How do you hold on to a surface that is greasy in one spot and charged all around it? That is the problem here. The target is an apolipoprotein D and lipocalin family protein from Primorskyibacter, and the chain we use may be only one domain of it. The binder is a 64-residue minibinder with three helices. Nothing here has been tested at a bench: every structure and every binding outcome is computed, not measured.

Target sequence: MRKAIVWPLLLAGCIAAKPDKPTVSFRDTSVAISSSTRFDPQRFAGDWTRLADFGSPYTDAGCGTLRFTPLPDNKMALRSCGEGAGAAMQYAIAPFGRLEAEGTDPIWVLWIAEDFGTAVLGTPSGAFGWIVNRGPRIQPDRYNAAADLLEFNGYDSSRLKRRQ
Starting binder: SEEEERQREYKAELRPLLERLAAKSPERLRRVESMMQFSLDAGEMPSYVDEVEIRFVRWLLSRP

The predicted pose of the binder on its target:
């Protein structure tokens, strides 16, 4: 009688390498997303303080200021970073406050306050979402309304991170 | 002048409500919705009214 020798297999807890890049999304994409009919590029121009975001790669450079600059030919430049970070991105201005560029998520102005002092920005994929304000101080009720506007557009507001 | 009056009414009634929206008085929200619906029924969308704000007010009223 000869018994076969079975070698014990060690089950190593292997990290299953996932395919590159499931898109990180902070919104339920089955929820409809809307954009503002009030948007005006000239009134939107200038500096915005980012008061809240979802910690996306676009915002992890430590930059707290977004600068929008209207350009000829219905375009908008965005410089989104602190000193020496980020290159300017260039967008075509589409109707309803939608800033579009090939090969990247568009920026949709989901809401802009009537005084152009606060805005909610996002994208259909949900890869980012921002509350931006003229300067660092915002009334608490206005902040709460902006956060609710993100939730209205399907964002998970429990993942929203207040900056400063 | 009529448009100026409607703009003042928007600023007096709707804008303070939108600035203070979370858990705000349902009665005030319904009044704002009625003003917006009246404009829609008349076939007008004043330039100072943002369509996303109308949808947002309705969403707030539908929350538990």
């Amino acid at each position: 009688m000869r018994k076969a020798i079975v070698w014990p297999l060690l089950l190593a807890g292997c990290i299953a390498a996932k395919p590159d890049k499931p898109t990180v999304s902070f919104r339920d994409t089955s929820v409809a997303i809307s954009s503002s009919t009030r948007f005006d590029p000239q009134r939107f121009a200038g500096d915005w303080t980012r008061l809240a975001d979802f910690g996306s790669p676009y915002t992890d450079a430590g930059c707290g200021t977004l600068r929008f600059t209207p350009l000829p030919d219905n375009k908008m430049a965005l410089r989104s970073c602190g000193e020496g970070a980020g290159a300017a991105m260039q967008y075509a201005i589409a109707p309803f406050g939608r800033l579009e560029a090939e090969g990247t998520d568009p920026i949709w102005v989901l809401w802009i306050a009537e005084d152009f002092g606060t805005a909610v920005l996002g994208t259909p994929s949900g890869a980012f979402g921002w509350i931006v304000n003229r300067g660092p101080r915002i009334q608490p009720d206005r902040y709460n309304a902006a956060a609710d506007l993100l939730e209205f557009n399907g964002y998970d507001s429990s993942r929203l991170k207040r900056r400063q | 002048s009529e448009e100026e009056e409607r703009q003042r009414e928007y600023k007096a009634e709707l804008r303070p409500l939108l600035e203070r929206l979370a858990a705000k008085s349902p009665e005030r929200l319904r009044r704002v919705e009625s003003m917006m619906q009246f404009s829609l029924d008349a076939g007008e969308m004043p330039s100072y009214v943002d369509e996303v704000e109308i949808r947002f007010v309705r969403w707030l009223l539908s929350r538990p």

On the target, Trp111, Leu149 and Phe152 offer hydrophobic surface. Around them sit the acids Glu114, Asp115, Asp141, Asp148 and Glu151, and two bases, Arg38 and Arg142. A binder has to cover the grease and still answer each charge. The starting design is our first template. Its helix 3 lies over Trp111 and Phe152, the loop before it reaches target residues 36 to 38, and helix 1 meets Arg142. In each round we mutate the template, and the result replaces it only if it is predicted to bind better.

## Round 1

We evaluate Glu51Phe with Phe56Tyr, both on binder helix 3. This binder is predicted to bind far more weakly than the template, which stays. In the template, Glu51 lies against target Thr37 and its backbone hydrogen-bonds there, while Phe56 packs on Asp148, Leu149 and Phe152. The model can't place the double mutant with confidence, so we have no new contacts to read. Tyrosine's hydroxyl may sit poorly against Leu149 and Phe152, but the two mutations came together and we can't split the blame.

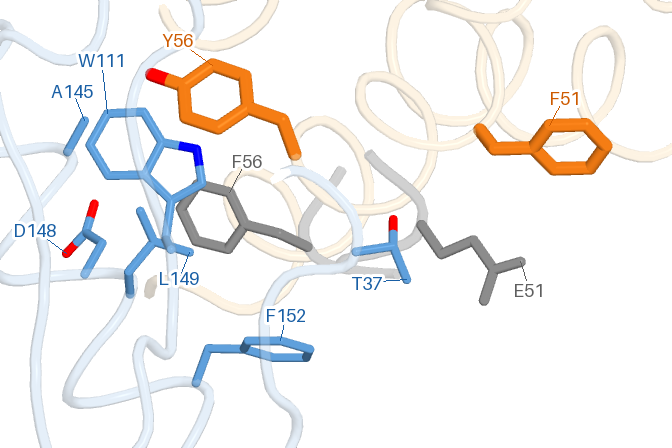
Binder mutations Glu51Phe and Phe56Tyr laid onto the earlier pose, old side chains gray and new ones orange, with target Thr37, Trp111, Ala145, Asp148, Leu149 and Phe152 in blue. Each close-up shows one of several predicted models, with close polar atoms joined by dashes; a bond that most other predictions lack is treated as absent in the text.

## Round 2

Next come Glu19Arg on helix 1 and Glu53Ser on helix 3. The way I see it, the pair is a large predicted loss for binding, and the template holds. Glu19 forms a salt bridge with target Arg142. Glu53 forms one with target Arg38, and also hydrogen-bonds to and packs on Trp111. The variant gets no reliable pose. A likely reason is charge: arginine would face Arg142 with a like charge, and serine has no charge to offer Arg38. How much each mutation costs remains open.

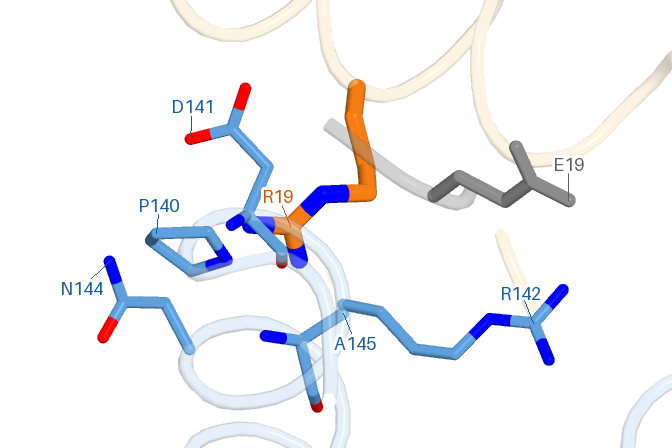
Binder mutation Glu19Arg laid onto the earlier pose, near target Pro140, Asp141, Arg142, Asn144 and Ala145.

## Round 3

One mutation now, Arg55Gln on helix 3. What the Arg55Gln variant does to predicted binding, relative to the template, is reduce it by a large margin. We keep Arg55. In the template it hydrogen-bonds to target Ser34 and packs on target Phe152, two jobs for one long side chain. With glutamine there, the model no longer settles on a trustworthy complex. Glutamine is still polar, but it is shorter and uncharged, so perhaps it can't do both jobs.

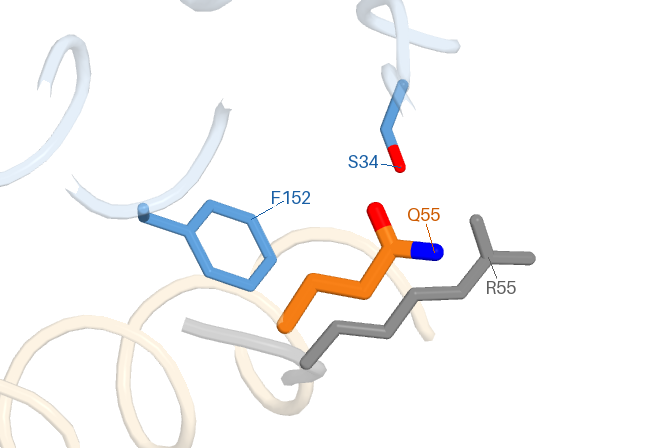
Binder mutation Arg55Gln laid onto the earlier pose, beside target Ser34 and Phe152.

## Round 4

Back to helix 1 for Glu19Leu. Carrying this mutation, the binder is expected to attach to the target far less firmly, so the template is unchanged. Glu19 is the residue paired with target Arg142, and leucine has no charge to pair with. That missing charge is the simplest explanation, though the predicted pose is too uncertain to show what replaces the contact.

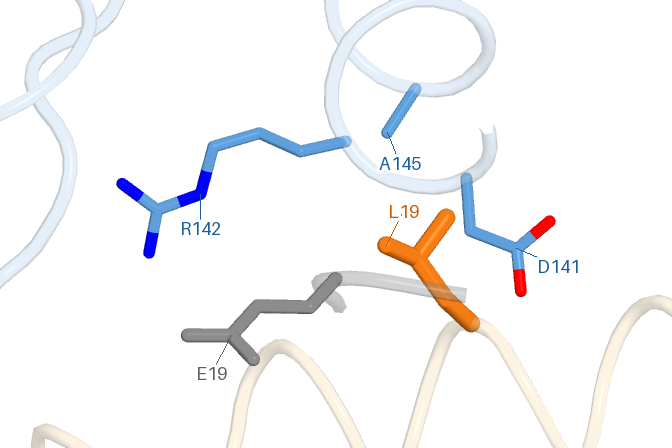
Binder mutation Glu19Leu laid onto the earlier pose, with target Asp141, Arg142 and Ala145.

## Round 5

We evaluate Val52Thr with Trp59Phe, both on helix 3. This binder is predicted to bind far more strongly than the template, and it becomes the new template. Residue 52 moves from target Trp111 to Phe152. Phe59 keeps Trp59's packing on Glu151 and Phe152 but gives up Asp148.

The whole pose shifts too. Binder Arg30 gains a salt bridge with Asp141, and Arg31 now packs on Asn144 and Ala145. In exchange, Arg15 loses its salt bridge with Glu114, and Glu19 loses both its packing on Arg142 and its salt bridge there. Perhaps the smaller aromatic at 59 lets the helix settle better, but the pair shares the credit.

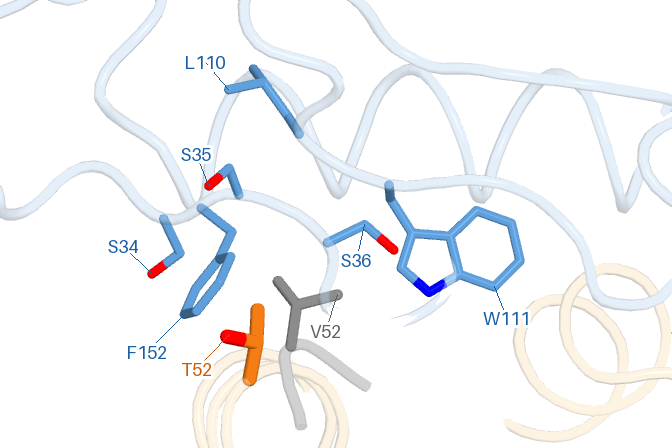
Binder mutation Val52Thr, with target Ser34, Ser35, Ser36, Leu110, Trp111 and Phe152.

## Round 6

On the new template we try Arg55Gln with Phe59Trp, which puts the original tryptophan back. The way I see it, this is a large predicted loss, and the template survives. Before the change, Arg55 packs on target Phe152, and Phe59 packs on Glu151 and Phe152. Afterwards the model offers no dependable arrangement. Both mutations alter side chains that touch Phe152, so that patch may be covered less well, but this round can't say which one matters more.

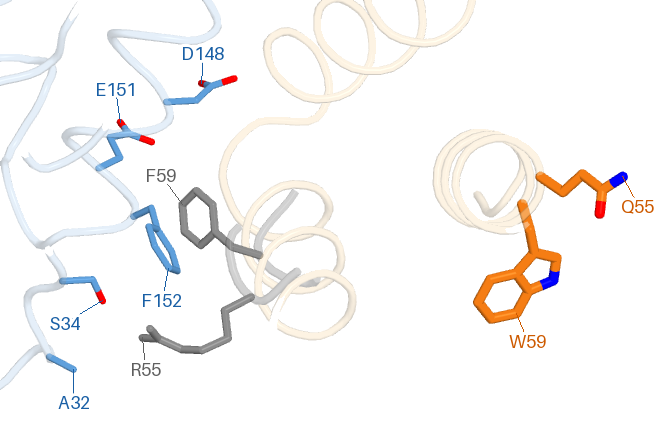
Binder mutations Arg55Gln and Phe59Trp laid onto the earlier pose, near target Ala32, Ser34, Asp148, Glu151 and Phe152.

## Round 7

Phe59Trp returns, this time with Ala23Glu on helix 1. What this variant does to predicted binding, relative to the template, is reduce it sharply, and we move on without it. Ala23 has no steady contact with the target, so the template's contacts give no direct reason for Ala23Glu to matter. Phe59, by contrast, sits on target Glu151 and Phe152. That makes position 59 the natural suspect, but only a suspect, since the variant's pose is unreliable and the mutations are paired.

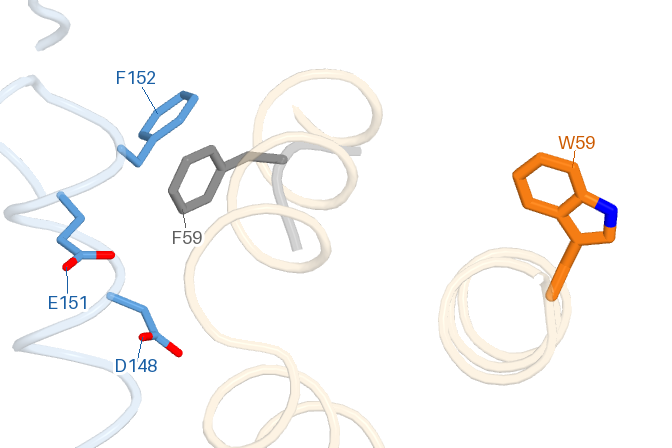
Binder mutation Phe59Trp laid onto the earlier pose, with target Asp148, Glu151 and Phe152.

## Round 8

Now Tyr48His, in the loop before helix 3, together with Arg55Gln. Carrying both, the binder is predicted to attach far less firmly, and the template stays put. Tyr48 hydrogen-bonds to target Thr37, and its backbone hydrogen-bonds to Arg38. Arg55 packs on Phe152. No confident complex comes back, so we can't see what histidine does. The loss of arginine's length and charge at 55 may contribute, as it might have in round 3.

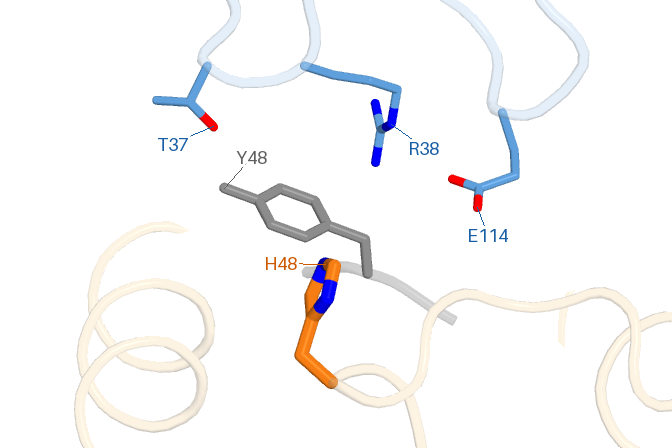
Binder mutation Tyr48His laid onto the earlier pose, beside target Thr37, Arg38 and Glu114.

## Round 9

We evaluate Arg55Lys with Leu60Asn, both on helix 3. This binder is predicted to bind more weakly than the template, a plain loss rather than a collapse, and it is not carried forward. Here we do get contacts. Lys55 still packs on target Phe152, but Asn60 hardly meets Asp148, where Leu60 had packed.

Elsewhere, binder Gln37 gains hydrogen bonds to Asp115, and Thr52 now packs on Trp111. Met35 loses a backbone hydrogen bond with Glu114, and Tyr48 loses its bond to Thr37. The smaller, polar asparagine may simply cover less surface, though the two mutations can't be separated.

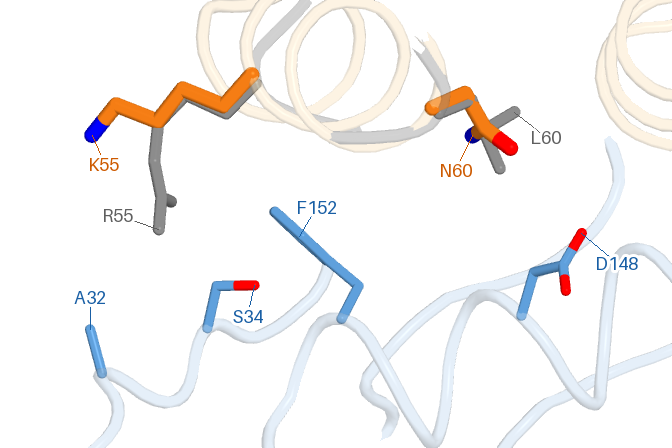
Binder mutations Arg55Lys and Leu60Asn, with target Ala32, Ser34, Asp148 and Phe152.

## Round 10

Phe59Trp now goes in alone. The way I see it, this is a large predicted loss for binding, and phenylalanine stays. This is the clean test that rounds 6 and 7 lacked: with Thr52 in place, tryptophan at 59 is enough to spoil the prediction. Both side chains are aromatic, so size is the obvious difference, and the larger ring system may not fit where Phe59 packs on target Glu151 and Phe152. The model's pose is too unsure to confirm it.

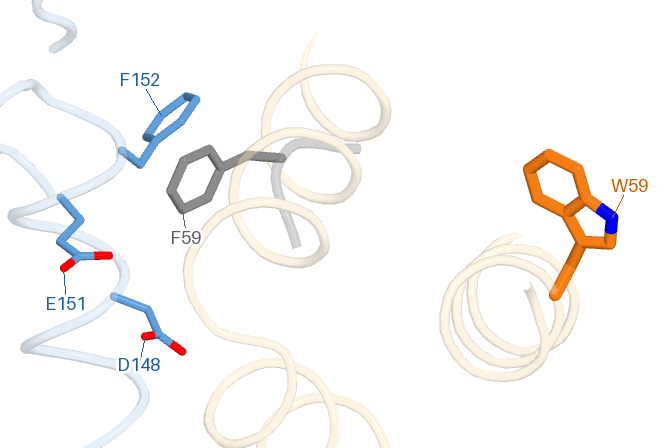
Binder mutation Phe59Trp on its own, laid onto the earlier pose, with target Asp148, Glu151 and Phe152.

## Round 11

Met36Leu on helix 2 joins Tyr48Ala in the loop. What this pair does to predicted binding, relative to the template, is reduce it greatly, so neither is kept. Met36 only grazes target Trp111 and Glu114. Tyr48 does more, with its hydrogen bond to Thr37, and alanine's side chain can't form one. That may be part of the loss, but the variant has no credible pose and no single-mutation test.

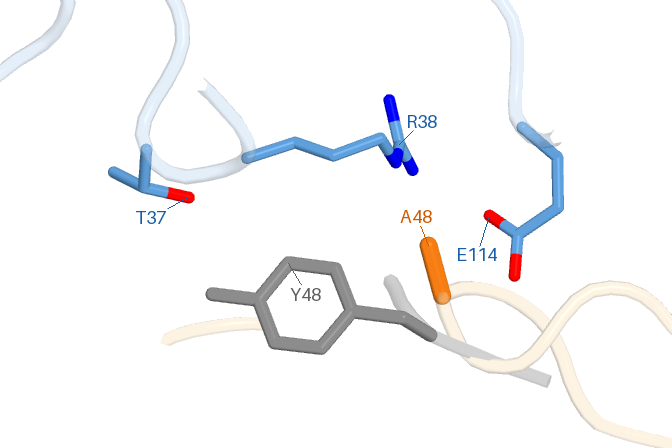
Binder mutation Tyr48Ala laid onto the earlier pose, near target Thr37, Arg38 and Glu114.

## Round 12

Tyr48His comes back, alone. Carrying it, the binder is predicted to attach to the target more firmly, and it becomes the template. The backbone hydrogen bond to target Arg38 survives. His48 adds a side-chain hydrogen bond to Arg38 and packs on Glu114, while the old bond to Thr37 goes.

Around it, binder Ser34 gains a hydrogen bond to the backbone of Arg142, and Gln37 gains one to Asp115. Lost are Arg30's salt bridge with Asp141, Met35's backbone bond with Glu114, and Gln37's packing on Glu114. A compact polar ring probably suits this charged corner.

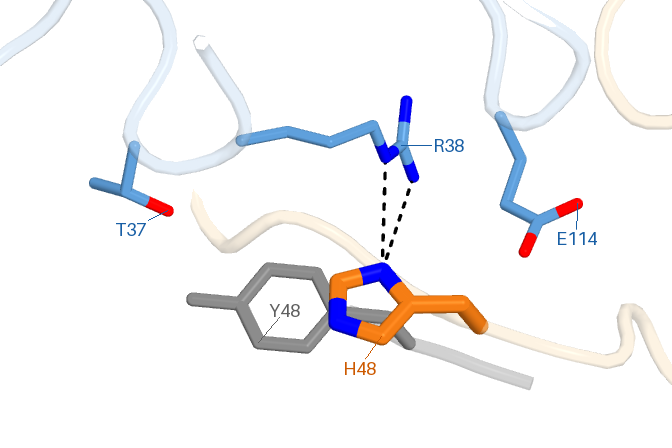
Binder mutation Tyr48His, with target Thr37, Arg38 and Glu114.

## Round 13

We evaluate Glu53Asp with Arg55Lys on helix 3. This binder is predicted to bind far more weakly than the template, and we discard it. Glu53 holds target Arg38 in a salt bridge, and hydrogen-bonds to and packs on Trp111. Arg55 again bonds to target Ser34 and packs on Phe152. Both replacements keep the charge, so charge alone doesn't seem to be enough. Aspartate is shorter and may not reach, but the pose is unresolved and the mutations are joined.

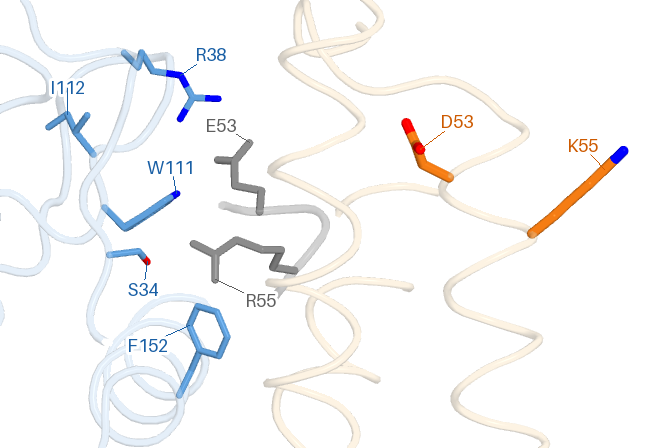
Binder mutations Glu53Asp and Arg55Lys laid onto the earlier pose, with target Ser34, Arg38, Trp111, Ile112 and Phe152.

## Round 14

Thr52Ile goes in with Arg55Gln. The way I see it, the pair is a large predicted loss for binding, and the template remains. Thr52 makes only light contact with target Ser34, Leu110 and Phe152, whereas Arg55 has both a hydrogen bond to Ser34 and packing on Phe152. Losing arginine is the likelier problem, given round 3, but isoleucine was never tried alone and the model gives no firm pose.

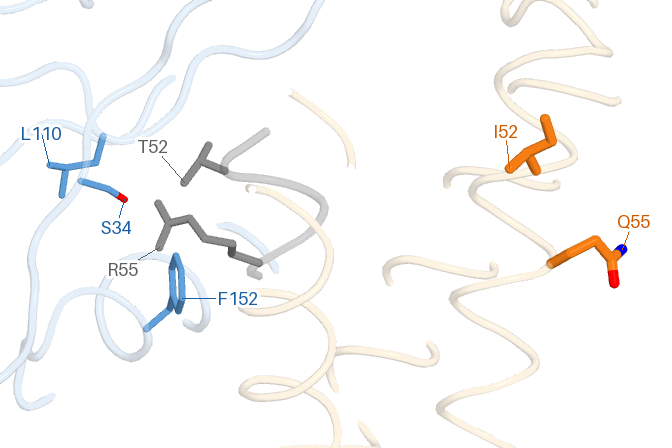
Binder mutations Thr52Ile and Arg55Gln laid onto the earlier pose, beside target Ser34, Leu110 and Phe152.

## Round 15

On helix 2, a single mutation: Met35Trp. What it does to predicted binding, relative to the template, is reduce it by a wide margin, so methionine stays. Met35 packs on target Trp111, Ala145 and Leu149, and its backbone hydrogen-bonds to Arg142. Tryptophan is hydrophobic too, but bulkier and more rigid, and may be hard to fit in without disturbing its neighbors. The uncertain pose leaves that as a guess.

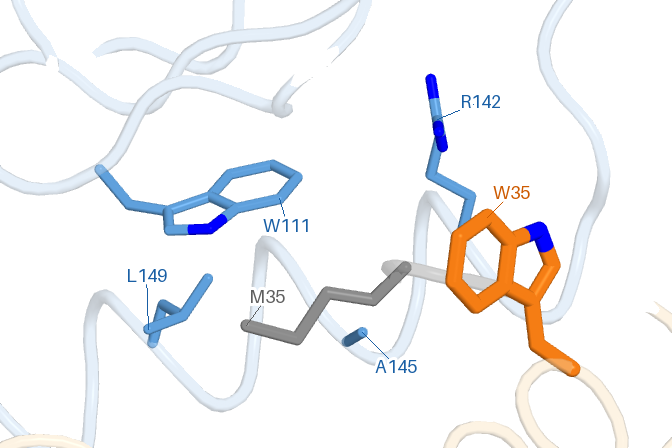
Binder mutation Met35Trp laid onto the earlier pose, with target Trp111, Arg142, Ala145 and Leu149.

## Round 16

Arg55Gln and Phe59Trp are paired again, now with His48 in the background. Carrying them, the binder is expected to attach far less firmly, and the template is untouched. Arg55 bonds to target Ser34 and packs on Phe152, and Phe59 packs on Glu151 and Phe152. The outcome matches round 6, so His48 doesn't rescue the pair. Again no trustworthy pose shows us how the contacts fail.

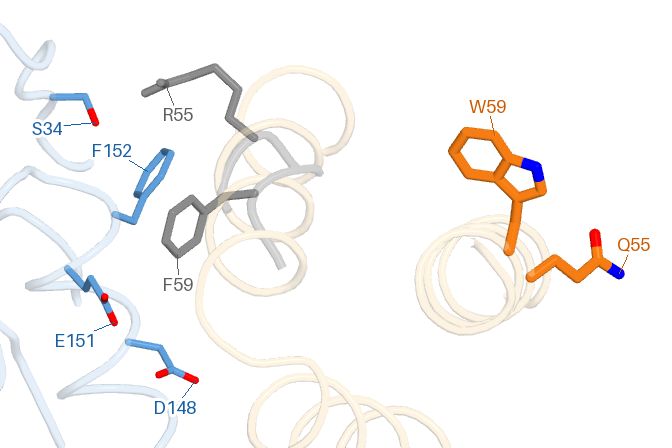
Binder mutations Arg55Gln and Phe59Trp laid onto the earlier pose, near target Ser34, Asp148, Glu151 and Phe152.

## Round 17

We evaluate Ser34Glu with Met35Trp, neighbors on helix 2. This binder is predicted to bind far more weakly than the template, which is kept. Trp35 still packs on target Trp111, Ala145 and Leu149, but its backbone bond to Arg142 is gone. Binder Ser34 had packed on Asp141 and Arg142 and hydrogen-bonded to Arg142's backbone; Glu34 merely brushes Arg38, Trp111 and Arg142. The lost hydrogen bonds probably matter, though we can't divide the cost between the two mutations.

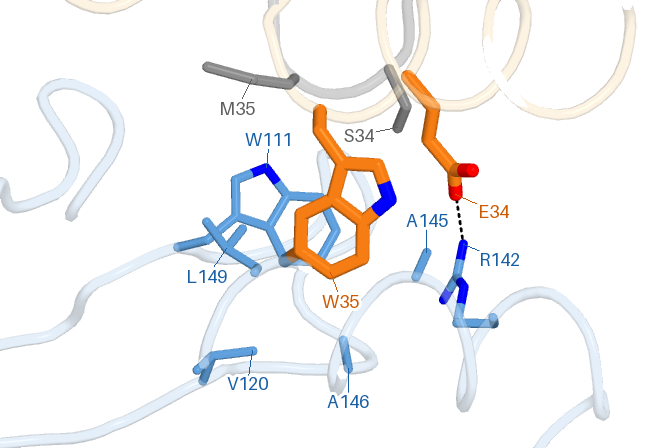
Binder mutations Ser34Glu and Met35Trp, the old binder laid onto the new pose, with target Trp111, Val120, Arg142, Ala145, Ala146 and Leu149.

## What this target wants

The best design is the template from round 12: the starting binder with Tyr48His, Val52Thr and Trp59Phe. It is predicted to bind far better than the start.

Final binder: SEEEERQREYKAELRPLLERLAAKSPERLRRVESMMQFSLDAGEMPSHVDETEIRFVRFLLSRP

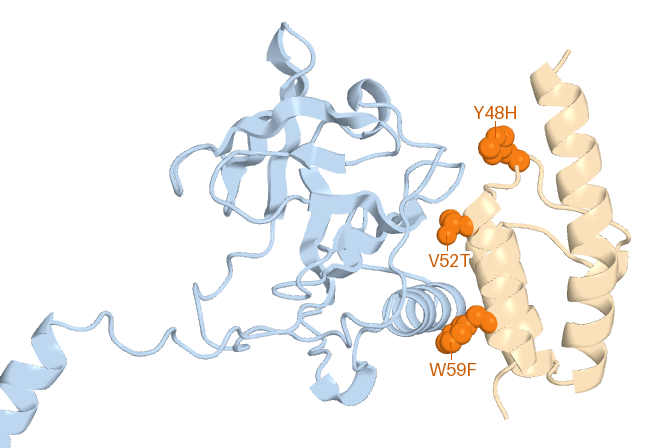
The whole final complex, target pale blue and binder pale orange, with the side chains that differ from the start as orange spheres.

So what do the predictions favor? Over target Phe152, a phenylalanine at 59: with Thr52 present, tryptophan fails even alone. Thr52 came in with Phe59, so its own value is unproven. Phe56 and Leu60 supply more hydrophobic cover near Asp148, but their replacements were only tested in pairs.

At 55, keep arginine. Glutamine fails alone in the starting design and in every later pairing, and lysine appears only in losing pairs. At 53, glutamate answers target Arg38 and Trp111; serine and aspartate both lose, each with a partner mutation.

At 48, a histidine that meets Arg38 and Glu114 is favored over tyrosine. On helix 2, keep Met35 against Trp111, Ala145 and Leu149, and be wary of tryptophan there. Ser34 beside it bonds well to Arg142, though its replacement was never tested alone.

Glu19 carries a caution. Replacing it with leucine hurts the starting design, yet the better pose does without its salt bridge to Arg142. A contact matters within its pose, so recheck it whenever the pose moves. Above all, avoid extra bulk where the fit is already close, and avoid trading away a side chain that does two jobs at once.